Mutating a nanobody against a nuclear transport factor 2 family protein

The target is a nuclear transport factor 2 family protein from Burkholderiaceae.

Target sequence: MQTNTTVVQTFYDSLATGDLAKALSCLDENIEWITMWDYRANGRGPDAVAEGVLKPFVTDWKQAALVPDRFVAQDDSVISLGRFDLVHAVTGKRAVGRYAHAWTVKGGRIVRFEQFIDTLAVKNASH

Starting nanobody, numbered sequentially: EVQLVESGGGVVQPGGSLRLSCVASRITVSIDFMAWYRQTPGNQRDWLATIISNDNTRYADSVKGRFTVSRDNAKNTVYLQMNSLRPEDTALYYCRDVFKGYWGQGTLVTVSS

In silico complex, binder last:
Amino acid sequence: MQTNTTVVQTFYDSLATGDLAKALSCLDENIEWITMWDYRANGRGPDAVAEGVLKPFVTDWKQAALVPDRFVAQDDSVISLGRFDLVHAVTGKRAVGRYAHAWTVKGGRIVRFEQFIDTLAVKNASH
Amino acid sequence: EVQLVESGGGVVQPGGSLRLSCVASRITVSIDFMAWYRQTPGNQRDWLATIISNDNTRYADSVKGRFTVSRDNAKNTVYLQMNSLRPEDTALYYCRDVFKGYWGQGTLVTVSS
């Protein structure tokens, strides 16, 4: 039996290992993906997430660790707190900080994602 | 229409090496995000490696240190160098366009003594 936290953990694990297709397979076809940084989904669905968020993110960040260290789950909601540790592919600069992610999971699929992140740390490393 | 063609499979003894190639039939101007998988009969395809660039690659633990993925943009080709091959590496090997989901037809690797 797959819990909502397990679905979210699968997404993080897939990103961390580099199995990006598996990460996308966790997403509902109408997922709403809301970010605080500049990488944004233009519309709903896994294709919008892939084009607006995952592709530019993995291209820009040669070393990209998003490591959850705390989950709070209730009903459909999973809140993940963790750290990011990113190395920019062009500048070589490192962005290190903490994030909060709000996930909504229904029927074993992620239907909504909302990011809260230190955008200054990310922006400073990209220049 | 993008078509992926794998080649380089064959029969090799344990400890041997092979290099697989994956060629896209059409050149795209966008970044190719490519991955290698393998499949044994009756099982799901197992992820092995992903390449974003020659300096940005990831590997499954089962092949780390033995397999190396690389890309030659001039030839529109992705390679999988497989070293120290073992009988359990016997499988049908596929390349995949990660984001568009295209699969190749596969190339068979047999490792037997």

All structures and outcomes here were computed, and none was confirmed by experiment.

In the first round, F33→P + I52→L was predicted to impair binding severely. In the starting nanobody, the incumbent, F33 of CDR1 lay against the target's helical K55 and V58, and I52 of CDR2 also touched V58. The variant could not be placed reliably, so neither mutation could be singled out.

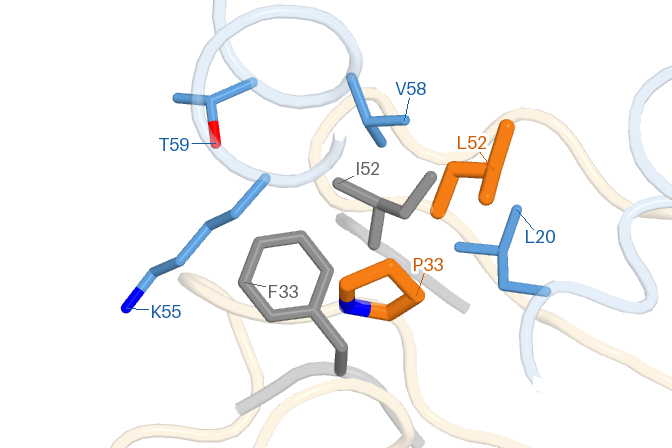
F33→P + I52→L near target K55 and V58, with old side chains gray, new ones orange and target residues blue. These views use one predicted model apiece and draw its polar contacts as dashes; some don't hold up in repeat predictions, and the text doesn't count them.

Predicted binding strength for the I52→Y variant was far lower than for the incumbent, and no dependable pose emerged. This lone mutation suggested that the space beside target V58 suited a compact aliphatic side chain better than a large aromatic ring.

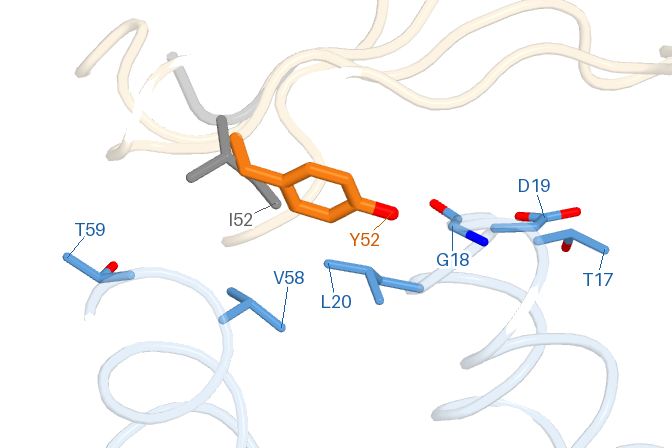
I52→Y laid onto the earlier pose, near target V58 and T59.

Next came I31→H + F33→D. Predicted verdict: a large loss. The binder's I31 in CDR1 had made no consistent contact, while aspartate replaced the ring that covered target K55 and V58. Losing that nonpolar surface may have mattered, but the variant's placement was too uncertain to tell.

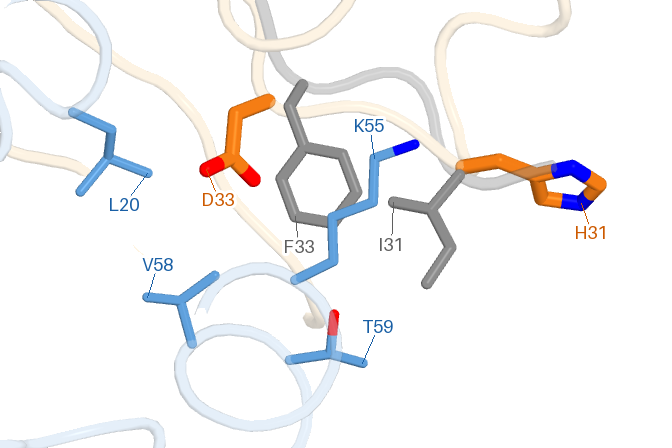
I31→H + F33→D laid onto the earlier pose, near target K55 and V58.

The F33→L + I52→K variant, also built from the incumbent, was predicted to be much the weaker binder. It had no trustworthy pose. Leucine kept binder position 33 hydrophobic, but lysine brought a charge to the nonpolar contact with target V58, a plausible mismatch.

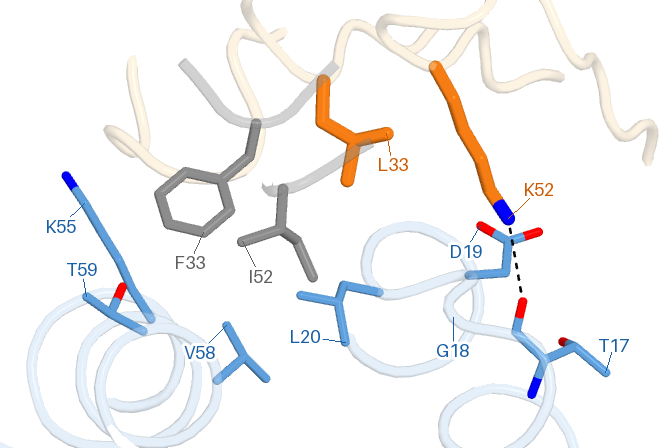
F33→L + I52→K near target K55 and V58.

For the I31→V + I52→D variant, the computed affinity declined steeply, with no settled binding geometry. The first mutation was conservative and lay outside the steady contacts. Suspicion therefore fell on the aspartate, since burying a carboxylate against target V58 would be costly.

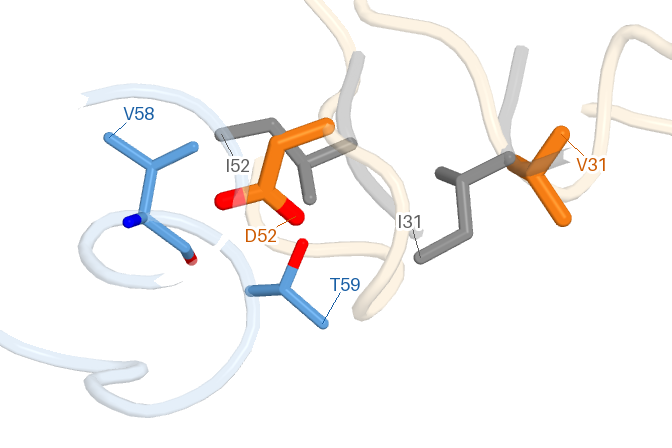
I31→V + I52→D laid onto the earlier pose, near target V58 and T59.

F33→P + R96→G was predicted to improve binding, and the variant became the incumbent. The binder's P33 rested on target L20, where F33 had reached K55 and V58, and glycine removed a CDR3 arginine that had only grazed target A21. The binder's unchanged D32 gained a salt bridge to target K55, although it also approached the like-charged E51. Proline had appeared in the first round too, so its effect seemed to depend on the accompanying mutation.

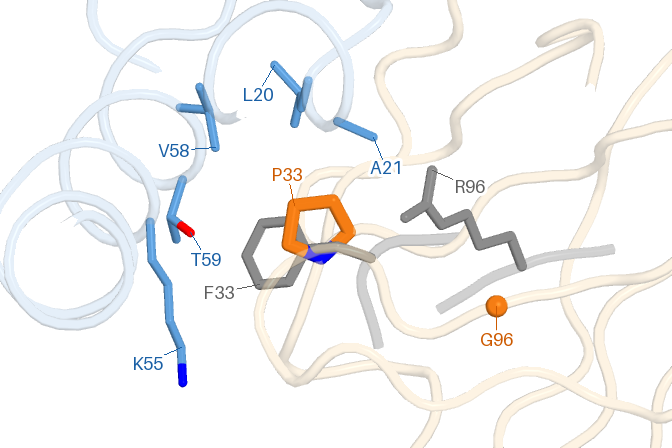
F33→P + R96→G near target L20, A21 and K55.

Binding for the R58→F variant was modelled as far weaker than for the new incumbent, and its position was unresolved. In CDR2, R58 had donated a hydrogen bond to the backbone of target A16 and lain along T17 and G18. A phenyl ring cannot donate that bond, which likely contributed to the loss.

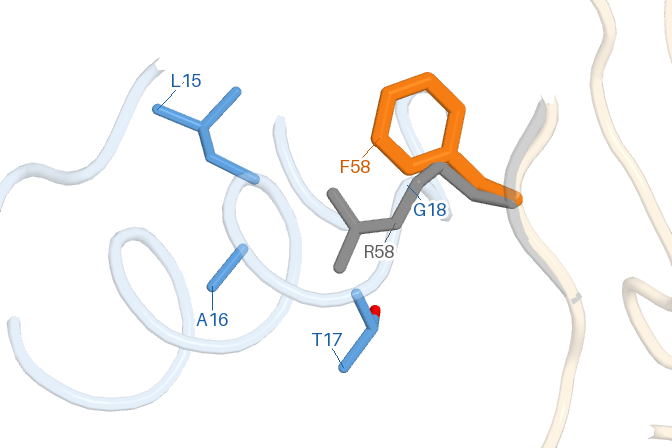
R58→F laid onto the earlier pose, near target A16, T17 and G18.

The following round scored R58→K + F99→L. Predicted verdict: a loss. Lysine retained the contacts with target T17 and G18 but not the hydrogen bond to A16. In CDR3, leucine still met target L20, A50 and K55, but missed L24 and L54, which phenylalanine had reached. Both conservative mutations thus shed contacts, and either could have been responsible.

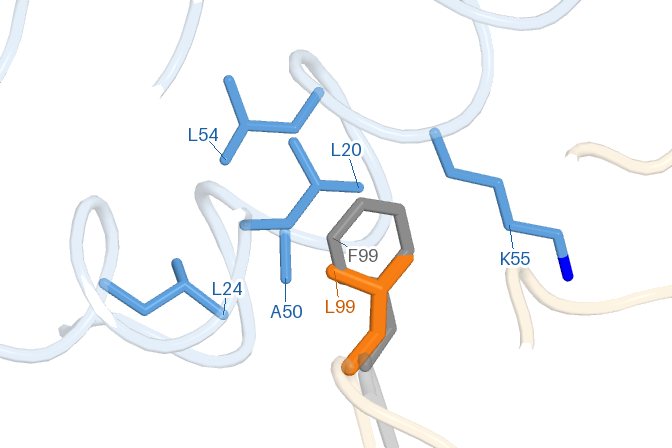
F99→L near target L20, L24, A50, L54 and K55.

Built from the incumbent, I52→K + S53→Q + V98→I was expected to be a far weaker binder. No credible pose was found. The binder's I52 had touched target V58, S53 in CDR2 had hydrogen-bonded to T59, and V98 in CDR3 had sat against L20 and A21. Added charge or bulk could have disturbed any of these sites.

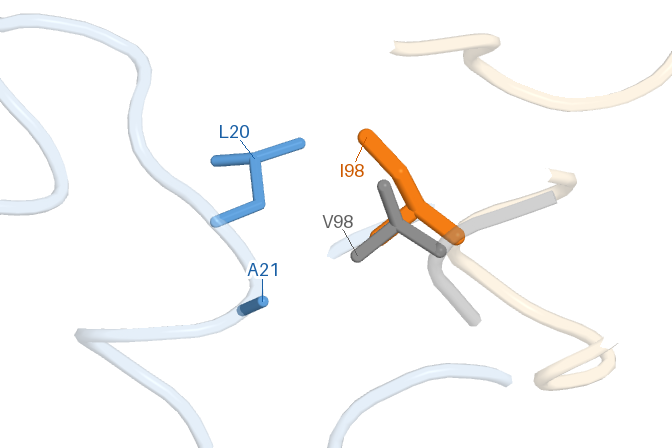
V98→I laid onto the earlier pose, near target L20 and A21.

With N56→G, the predicted affinity fell sharply and the model could not position the nanobody with confidence. In the incumbent, this CDR2 asparagine hydrogen-bonded to the backbone of K62 in a target loop. Glycine removed the side chain and probably loosened CDR2 as well.

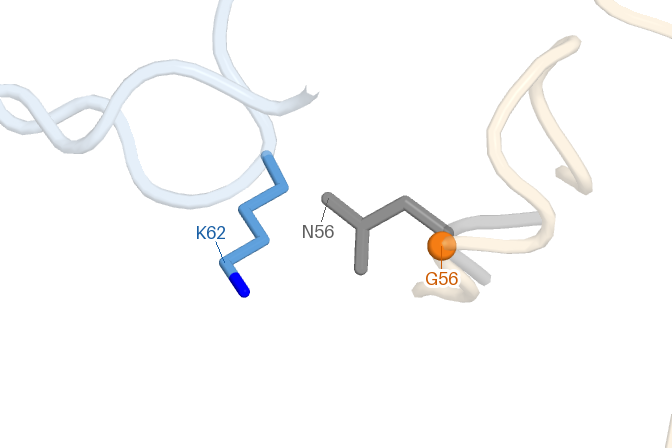
N56→G near target K62.

T50→W + N54→Y + N56→T was predicted to weaken binding greatly, leaving no reliable pose. All three original CDR2 residues had hydrogen-bonded to the target backbone: T50 to G18, N54 to V58 and T59, and N56 to K62. Such bonds need precise reach, which bulky rings and a shorter side chain were unlikely to preserve.

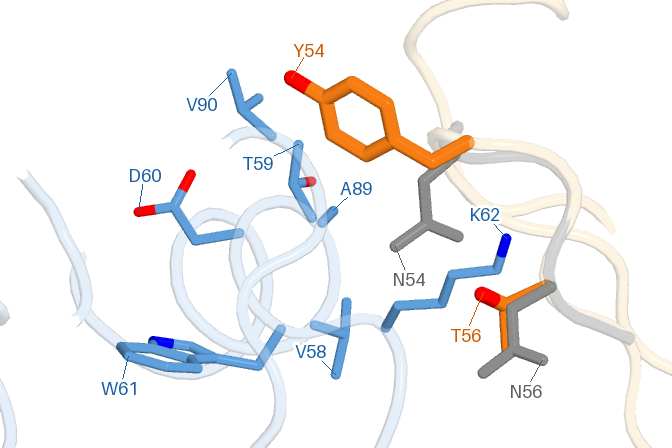
N54→Y + N56→T laid onto the earlier pose, near target V58, T59 and K62.

Computed binding strength for the N56→E variant was higher than for the incumbent, which it replaced. Glutamate gave up the bond to the backbone of target K62, but lay against K62 and Q63 and hydrogen-bonded to both the backbone and side chain of Q63. The binder's framework W47 also gained a bond to the backbone of target G18. Together with the glycine result, this suggested that the position rewarded a polar side chain long enough to engage the loop.

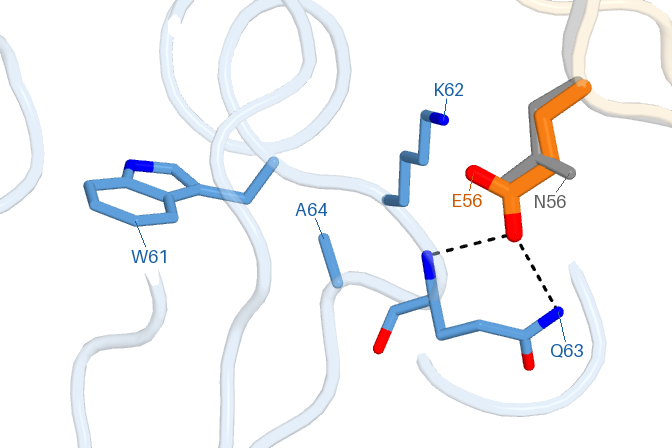
N56→E near target K62 and Q63.

Then came I52→E + N54→L. Predicted verdict: a heavy loss, with the placement uncertain. Glutamate put a charge where isoleucine had met target V58. Leucine might have mimicked the contact of the binder's N54 with target A89, but its side chain could not bond to the backbone of V58 and T59. Polarity was arguably mismatched at both sites.

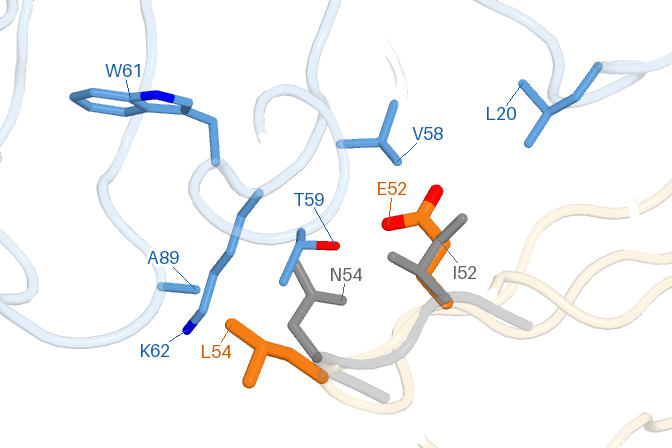
I52→E + N54→L laid onto the earlier pose, near target V58, T59 and A89.

The P33→F + S53→D + G96→R variant, made from the incumbent, was modelled as much the weaker binder. The restored phenylalanine touched target K55 rather than L20, and the restored arginine only brushed A21. Aspartate kept serine's hydrogen bond to target T59 and added packing there. However, the binder's D32 lost its salt bridge to K55, along with its proximity to E51, and W47 lost its bond to G18. Undoing the earlier successful pair may have been the main cost.

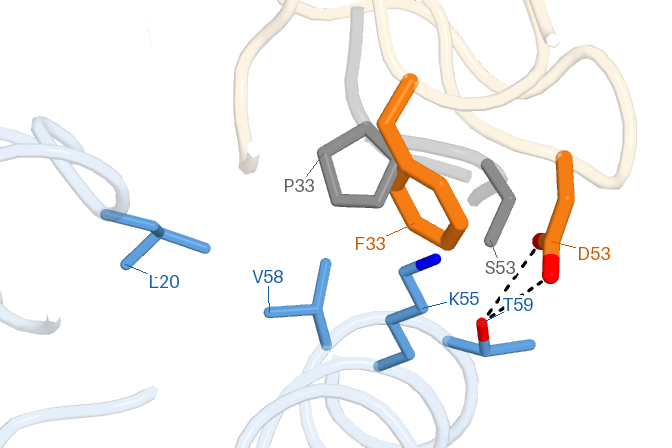
P33→F + S53→D near target L20, K55 and T59.

For the I31→W + D32→K variant, the expected affinity dropped markedly, and no pose was dependable. The binder's I31 had only skimmed target K55. Lysine at binder position 32 might have relieved repulsion from target E51, but it replaced the salt bridge to K55 with a like-charge pairing, and the bulky tryptophan may have added crowding.

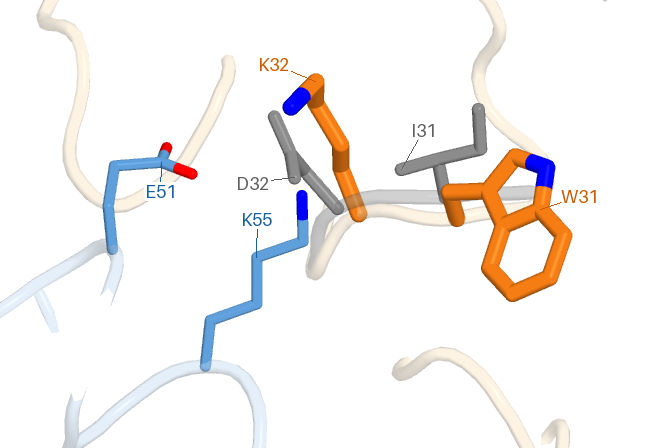
I31→W + D32→K laid onto the earlier pose, near target E51 and K55.

S53→D + G96→R + V98→A was predicted to strengthen binding, and the variant became the incumbent. The binder's D53 kept the hydrogen bond to target T59 and formed a salt bridge with K55, while R96, where glycine had made no steady contact, paired with target D19. Valine had leaned on target L20 and A21, whereas alanine touched D19 and made backbone-to-backbone hydrogen bonds with L20 and A21. Elsewhere, the binder's I31 backbone bonded to target K55, P33 touched K55, and T50 bonded to the T17 backbone. Its D32 lost the contacts with K55 and E51, and W47 its bond to G18.

S53→D and G96→R had also been in the losing variant with P33→F. Keeping proline, shrinking valine, or both apparently let the new salt bridges form, perhaps by seating CDR3 closer.

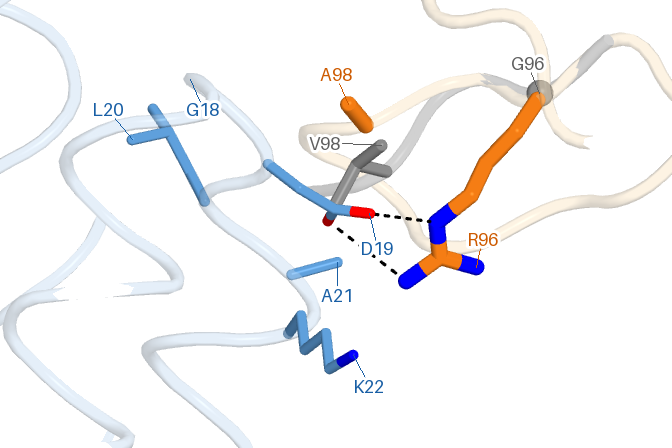
G96→R + V98→A near target D19, L20 and A21, with the old binder laid onto the new pose.

This incumbent was the best design overall, with a confidently modelled interface and far stronger predicted binding than the start. It carried F33→P + S53→D + N56→E + V98→A, with R96 restored.

Final nanobody: EVQLVESGGGVVQPGGSLRLSCVASRITVSIDPMAWYRQTPGNQRDWLATIIDNDETRYADSVKGRFTVSRDNAKNTVYLQMNSLRPEDTALYYCRDAFKGYWGQGTLVTVSS

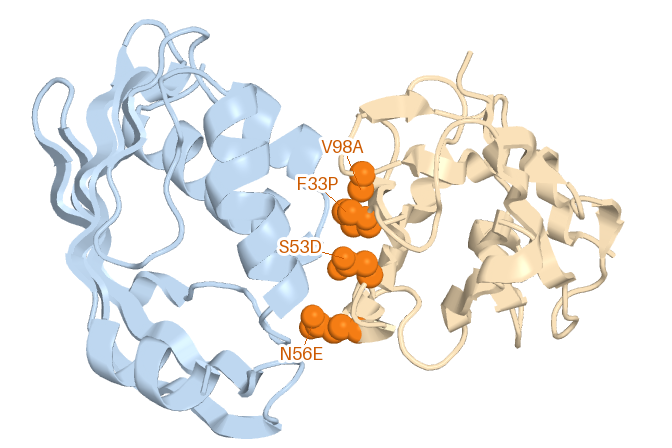
The final complex, with the target pale blue, the binder pale orange and side chains that differ from the start as orange spheres.

The predictions favored a binder that covered the target's nonpolar patches: I52 against V58, and the aromatic F99 against L20, A50 and K55. They also favored polar side chains that reached the target's backbone, with T50 at T17, N54 at V58 and T59, E56 at Q63, and R58 at L15 and A16. Target D19 took a hydrogen bond from framework Y37 and a salt bridge from R96, while target K55 paired with D53. Those salt bridges appeared with the compact P33 and A98, so these residues are best treated as a set.

The predictions disfavored tyrosine at binder position 52, glycine at 56 and phenylalanine at 58. Charge at 52, nonpolar or aromatic residues at 54, and lysine at 32 also looked worth avoiding, although they were tried only alongside other mutations.